Biochemist: A phenylalanine stands out at this site, on a helix beside loops rich in acidic residues. The target is the UPF0201 protein Hlac_1856, and the design is a 65-residue minibinder.

Target: MIYSIDVRIEAPVRDTEVTDRVADAIRNVFPDAEPIHEDGRLVAEGHTLDAFSDVLHEQEILDTARRVFLQNSTDEGFDFSLKKQAAFEGVVNFAVGEPDELGEVNVEVRIREPDVEAFIDYVAPETDEGRPVDPVREYGDRVDPEDIDY

Starting binder: SELEDFIKRIAEQHRKELEKAGGNFEEVLKERGVTSPEEAREVFLEIAKENREAFRPLLPFLGLN

Backbone model:
């Protein structure tokens, strides 16, 4: 898919923490990120979520991710947070509710093209029996309905 | 002072873990006569090493695995 987005990833680095370990947490789930330390936190900026979407597919967490993205979306984009400990292990685990005292990996996605819902459908498509569903979804590209690989 | 601000930040950032460890971080630092942020950090790491269960989710980020 052709898209145009801005991604900002941020995680706090506490005074007692090793900066490179927090950077590892970011890179383990965002492999292309190049975090820069500023003002007690790491910040990375980018223009793609394809590698992150691959992690969502591999971990079979698309339905949860889709709900989180939609629940935290506006017409400009969406935000989400990941548990820092899980990210260190390369595991996507969304932080919801009250802020974690360990801090979180915070992600802000702003979407110029296509629209927010279409991009969410691309990065975290709906699933059926653990497979992406698309007999009639708006991506436009689909196999014969009788041969749909859901 | 810079040292006092650093100690307060650590104590607040790790309040739950330090409470689980049962010690008073600021009192331990005073008893040892800590004079630099580096020394304060080393004492904090000693407390974390002695109380791994209380600090378990944080250990990889402290470099203590």
């Amino acid at each position: 898919m052709i898209y145009s987005i801005d991604v900002r990833i941020e995680a706090p680095v506490r005074d007692t923490e090793v900066t490179d370990r927090v950077a590892d947490a970011i890179r383990n789930v965002f492999p292309d990120a190049e975090p820069i330390h500023e003002d007690g936190r790491l910040v990375a900026e980018g223009h793609t979520l394809d590698a992150f979407s691959d992690v969502l597919h591999e971990q079979e967490i698309l339905d949860t991710a889709r709900r989180v993205f939609l629940q935290n979306s506006t017409d400009e984009g969406f935000d989400f947070s990941l548990k820092k400990q899980a990210a260190f292990e390369g595991v996507v685990n969304f932080a919801v509710g009250e802020p974690d005292e360990l801090g979180e990996v915070n992600v802000e996605v702003r979407i110029r093209e296509p629209d927010v819902e279409a991009f969410i459908d691309y990065v975290a498509p709906e699933t059926d029996e653990g497979r992406p569903v698309d007999p009639v979804r708006e991506y436009g590209d689909r196999v014969d309905p009788e041969d749909i690989d859901y | 002072s810079e040292l006092e601000d650093f100690i307060k930040r650590i104590a607040e950032q790790h309040r739950k873990e330090l409470e689980k460890a049962g010690g008073n971080f600021e009192e331990v630092l005073k008893e040892r006569g800590v004079t630099s942020p580096e020394e304060a950090r080393e004492v904090f790491l000693e407390i974390a090493k002695e109380n791994r269960e209380a600090f378990r989710p944080l250990l990889p980020f402290l470099g203590l695995n």

Structural biologist: That is the target's Phe88. Every structure and outcome here is computed, with no binding measurements behind it.

Biochemist: What does the mutant Q13E/G23I/K49E do?

Structural biologist: Predicted affinity increases, making it the running best. Binder residue 13, in helix 1, still lies against target Arg14, but trades a hydrogen bond to target Asp15 for a nearby like charge. The other two positions make no lasting contact, so the contacts leave the gain unexplained.

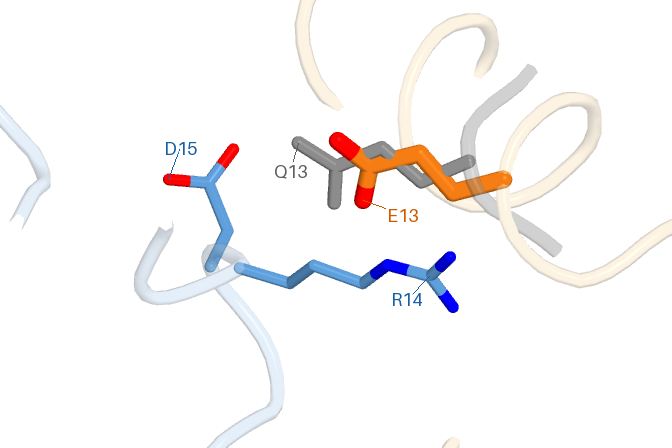
Q13E beside target Arg14 and Asp15, with the old side chain gray, the new one orange and target residues blue. The close-ups each come from a single predicted structure, whose polar contacts are dashed; the text follows the consensus of the predictions, so the two can differ.

Biochemist: And F6W/P57I/N65H?

Structural biologist: Predicted affinity decreases sharply. Binder positions 6 and 57 keep touching target Asp15 and Leu102, respectively, while the C-terminal residue loses its hydrogen bond to target Arg21. That may contribute, but no substitution is isolated.

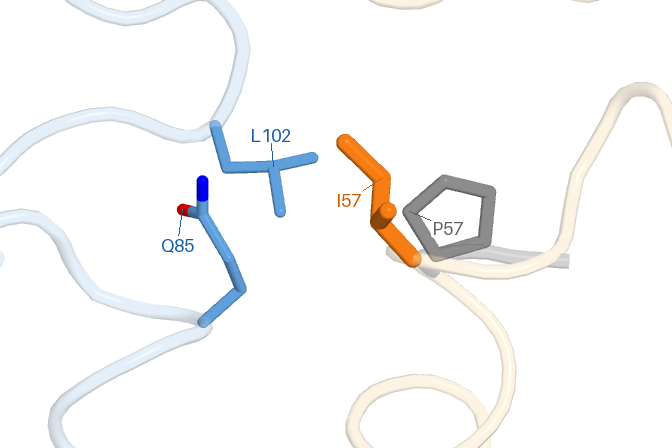
P57I with target Gln85 and Leu102.

Biochemist: What about E12G alone?

Structural biologist: Predicted affinity is essentially unchanged, and the running best stays. Neither side chain at this helix 1 position engages the target.

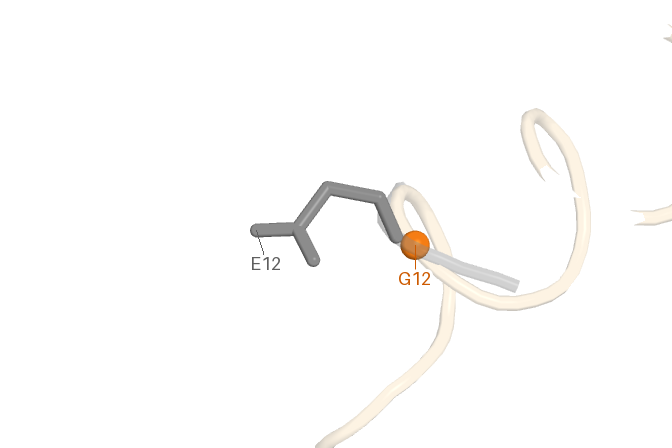
E12G, with no target residue near enough to draw.

Biochemist: How does E13D/F44R/F61L fare?

Structural biologist: There is a large decrease in predicted affinity, and no reliable pose. In the running best, Glu13 meets target Arg14, Phe44 in helix 3 covers target Thr16, and Phe61 in helix 4 nestles among target Arg21, Val22, Lys84, Gln85 and Phe88. With all three altered, the cause is uncertain.

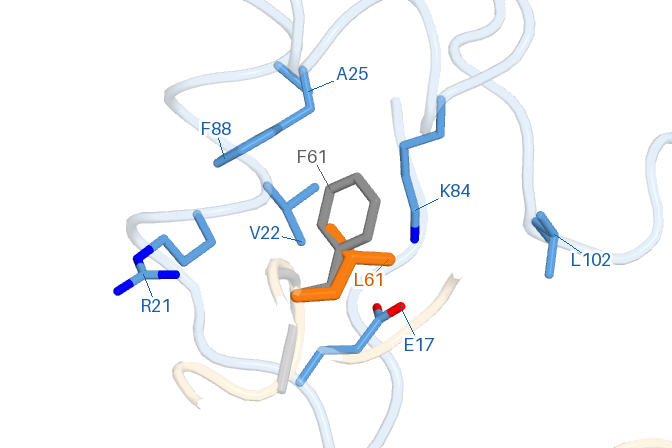
F61L laid onto the earlier pose, near target Arg21, Val22, Lys84 and Phe88.

Biochemist: And R9W/E13K/F44I?

Structural biologist: Predicted affinity decreases steeply, and the binder cannot be placed with confidence. Tryptophan cannot replace Arg9's salt bridge to target Asp15, lysine would bring positive charge toward target Arg14, and isoleucine removes the ring over target Thr16. Any of these could matter.

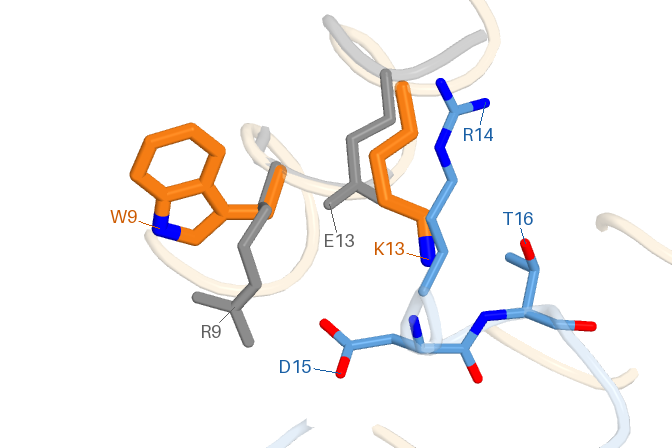
R9W and E13K laid onto the earlier pose, with target Arg14, Asp15 and Thr16.

Biochemist: What happens with E17Q?

Structural biologist: It increases predicted affinity and becomes the running best. The binder's Glu17 only grazes target Leu102, and glutamine grazes both that and target Glu101. Removing a negative charge beside an acidic loop plausibly eases repulsion.

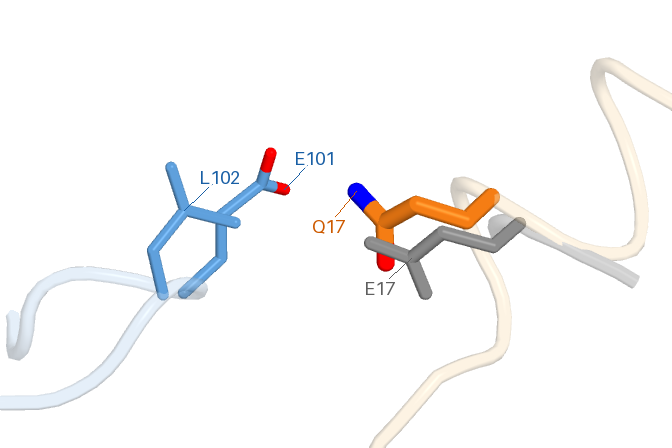
E17Q near target Glu101 and Leu102.

Biochemist: And R41Y, in helix 3?

Structural biologist: Predicted affinity decreases. Arginine hydrogen-bonds to the backbone of target Asp15, whereas tyrosine just rests against target Thr16. The salt bridge from binder Lys16 to target Glu101 also goes. Packing seems a poor substitute for that backbone bond.

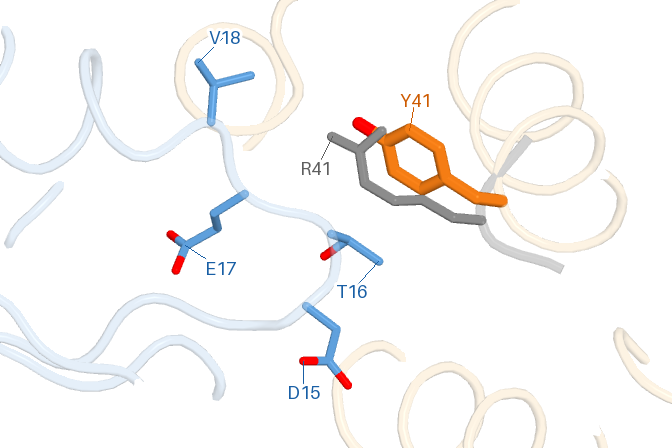
R41Y beside the target loop from Asp15 to Val18.

Biochemist: What does F44H do?

Structural biologist: Predicted affinity decreases greatly. Histidine still touches target Thr16, though binder Pro57 loses target Leu102. A smaller, more polar ring probably covers the threonine's methyl group less well, or supports the binder's own packing poorly.

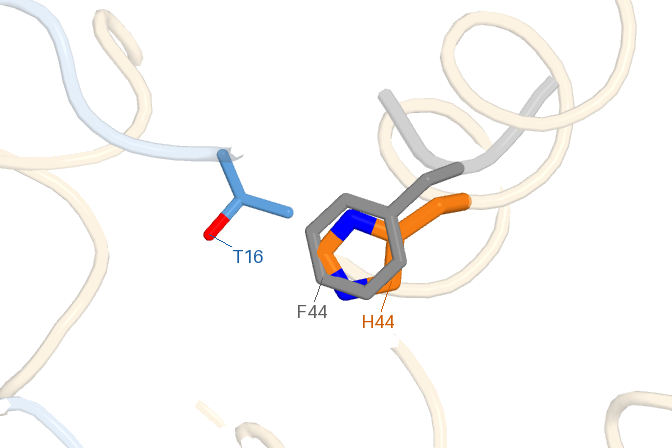
F44H against target Thr16.

Biochemist: How about E12G/L58R/F61L?

Structural biologist: Predicted affinity increases, and all three carry into the running best. Leu58 in helix 4 has no stable contact, but arginine forms salt bridges with target Asp100 and Glu101 and lies along Leu102. Leu61 keeps most of phenylalanine's neighbors and its backbone hydrogen bond to target Val18, while Gly12 only brushes target Glu101. Binder Glu13 gains a salt bridge to target Arg14, and binder Lys16 loses its own to Glu101. Arg58 is a plausible driver, though it is not isolated.

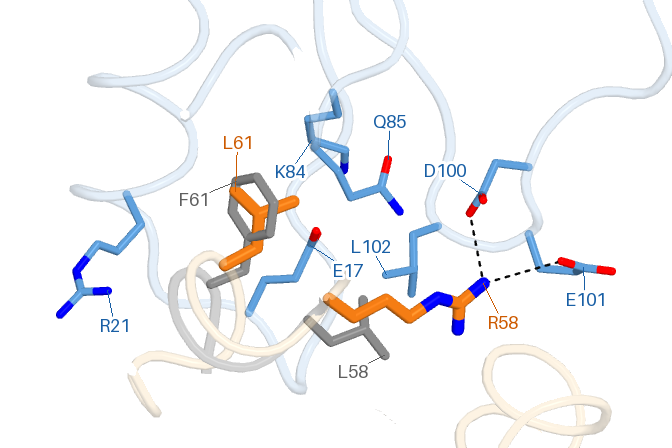
F61L and L58R, with target residues including Arg21, Lys84, Asp100, Glu101 and Leu102.

Biochemist: And R58N/P60A/L61I?

Structural biologist: That mutant decreases predicted affinity. Asn58 gives up both salt bridges, and Ala60 preserves proline's contacts. Ile61 still reaches target Phe88 but loses Arg21, Val22, Lys84 and Gln85, perhaps because it branches closer to the backbone.

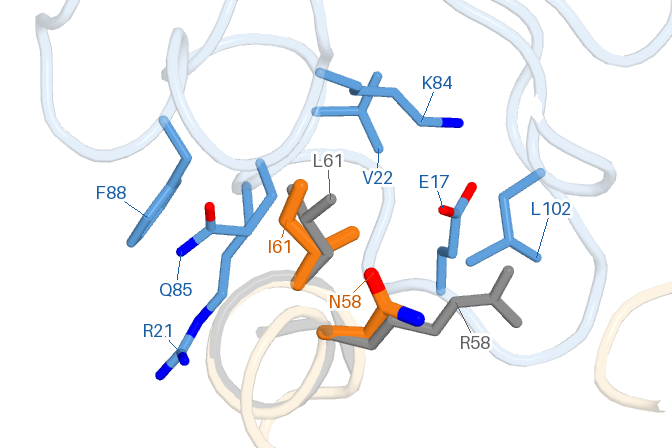
L61I and R58N, with target residues including Val22, Phe88 and Leu102.

Biochemist: What comes of E13Y/L61D/N65D?

Structural biologist: A decrease in predicted affinity. Asp65 turns the hydrogen bond with target Arg21 into a salt bridge, but Tyr13 forfeits the one with target Arg14. Asp61 sheds much of leucine's packing and puts negative charge near target Glu17. Those costs presumably outweigh the gain.

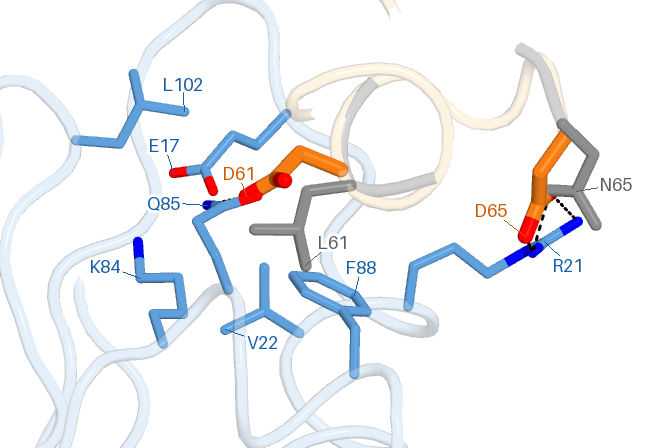
L61D and N65D, with target residues including Glu17, Arg21 and Phe88.

Biochemist: And P60Q by itself?

Structural biologist: Predicted affinity decreases. Both residues touch target Phe88 and hydrogen-bond to target Arg21 through their backbone, so the contacts offer no explanation. Proline's rigid ring may help shape this part of helix 4.

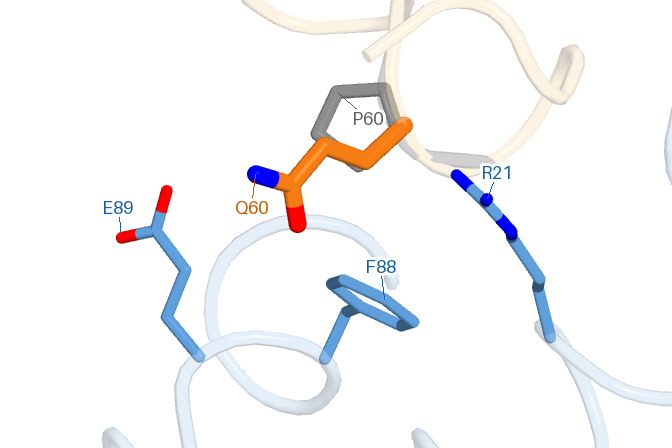
P60Q with target Arg21, Phe88 and Glu89.

Biochemist: What about R41N/F44K/L61F?

Structural biologist: Predicted affinity decreases drastically, with no dependable pose. Earlier designs accommodate Phe61, so suspicion falls on losing Arg41's reach to the target Asp15 backbone and Phe44's cover over target Thr16.

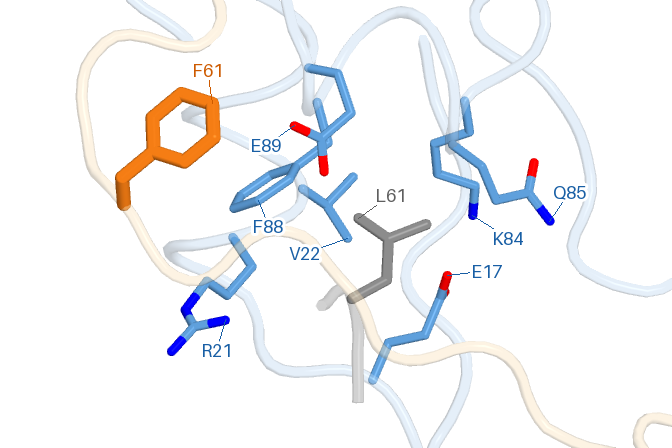
L61F laid onto the earlier pose, near target Arg21, Val22, Lys84 and Phe88.

Biochemist: And R58E/P60S/G63F?

Structural biologist: The decrease in predicted affinity is large, and the binder's placement is uncertain. Glutamate would face target Asp100 and Glu101, arginine's former partners, and likely repel them. Serine also removes the proline ring from target Phe88, and phenylalanine adds bulk where a loop glycine skims target Val18 and Arg21.

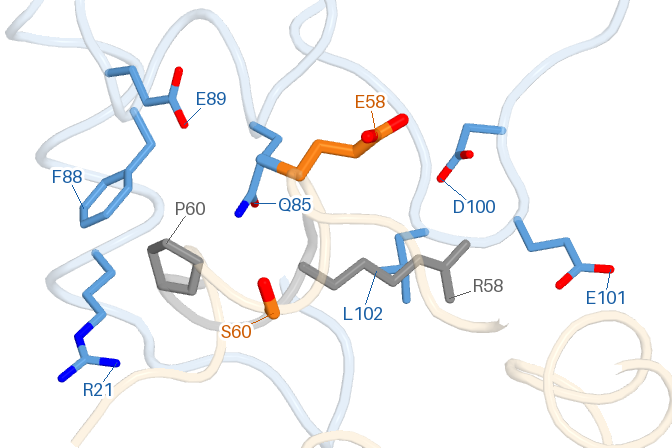
R58E and P60S, with target residues including Phe88, Asp100 and Glu101.

Biochemist: What does E13K do alone?

Structural biologist: It decreases predicted affinity. The salt bridge with target Arg14 becomes a meeting of positive charges. Binder Lys16 regains its bridge to target Glu101, apparently without making up the difference.

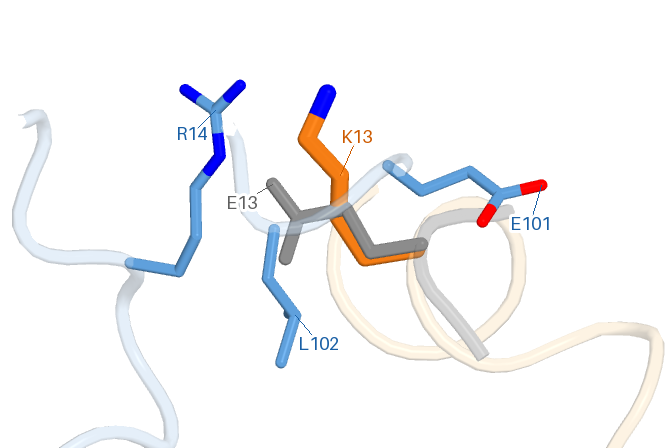
E13K with target Arg14, Glu101 and Leu102.

Biochemist: How does E13P/R58H/P60A compare?

Structural biologist: Predicted affinity decreases. Pro13 leaves target Arg14 for Glu101 and may disturb helix 1. His58 touches target Leu102 without arginine's salt bridges. Ala60 keeps its contacts, but binder Asn65 loses its bond to target Arg21.

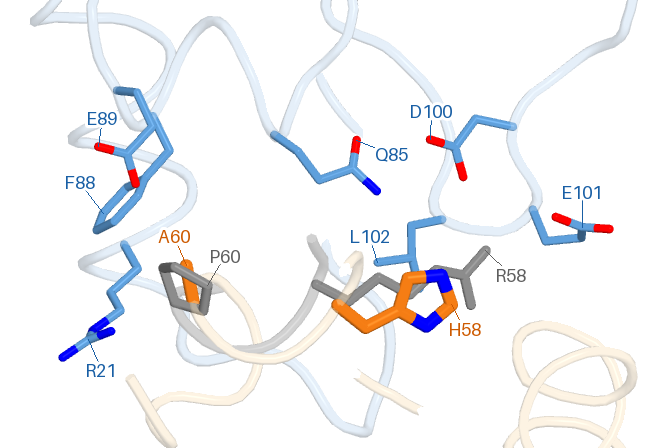
R58H and P60A, with target residues including Phe88, Asp100, Glu101 and Leu102.

Biochemist: And P37K/P60Y/N65Q?

Structural biologist: Predicted affinity decreases substantially. Position 37 in helix 3 stays clear of the target, and Gln65 bonds to target Arg21 through a backbone contact. Tyr60 adds packing against that arginine, while binder Leu61 loses target Phe88 and binder Leu62 loses target Glu17. The bulky ring may displace its neighbors, though the substitutions cannot be separated.

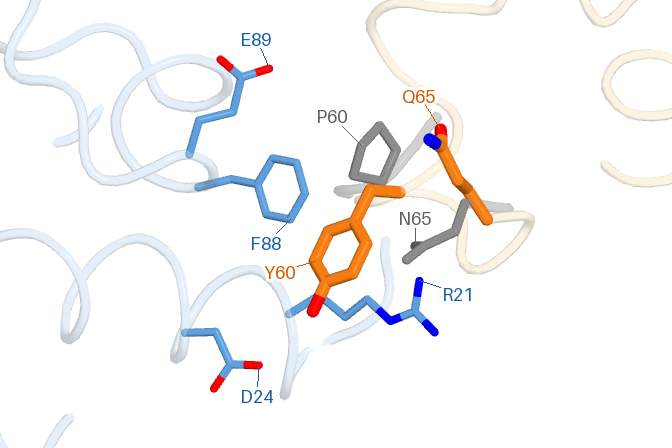
P60Y and N65Q with target Arg21, Asp24, Phe88 and Glu89.

Biochemist: Which design comes out best overall?

Structural biologist: The one carrying E12G/Q13E/E17Q/G23I/K49E/L58R/F61L. Its predicted affinity is far above the starting binder's, and its interface is confidently modelled.

Final binder: SELEDFIKRIAGEHRKQLEKAGINFEEVLKERGVTSPEEAREVFLEIAEENREAFRPRLPLLGLN

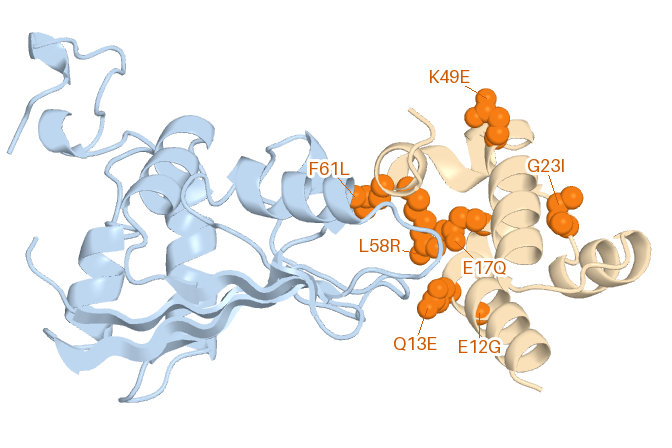
The final complex, with the target pale blue, the binder pale orange and side chains that differ from the start as orange spheres.

Biochemist: So what does this target want from a binder?

Structural biologist: The predictions favor a close fit around the target loop from Arg14 to Thr16. Binder Glu13 and Arg9 pair with its charges, Arg41 bonds to its backbone, and Phe6 lies against Asp15. Binder Ile10, His14, Leu62 and the nonpolar ring of Phe44 surround Thr16.

Near target Asp100 and Glu101, they favor a long positive side chain at binder position 58 and a neutral amide at 17. Near target Phe88 and Arg21, they favor proline at 60, leucine or phenylalanine at 61 and a hydrogen-bonding residue at 65.

Single substitutions argue against lysine at 13, tyrosine at 41, histidine at 44 and glutamine at 60. Combined mutants suggest, less firmly, avoiding charged side chains at 44 and acidic ones at 58 or 61.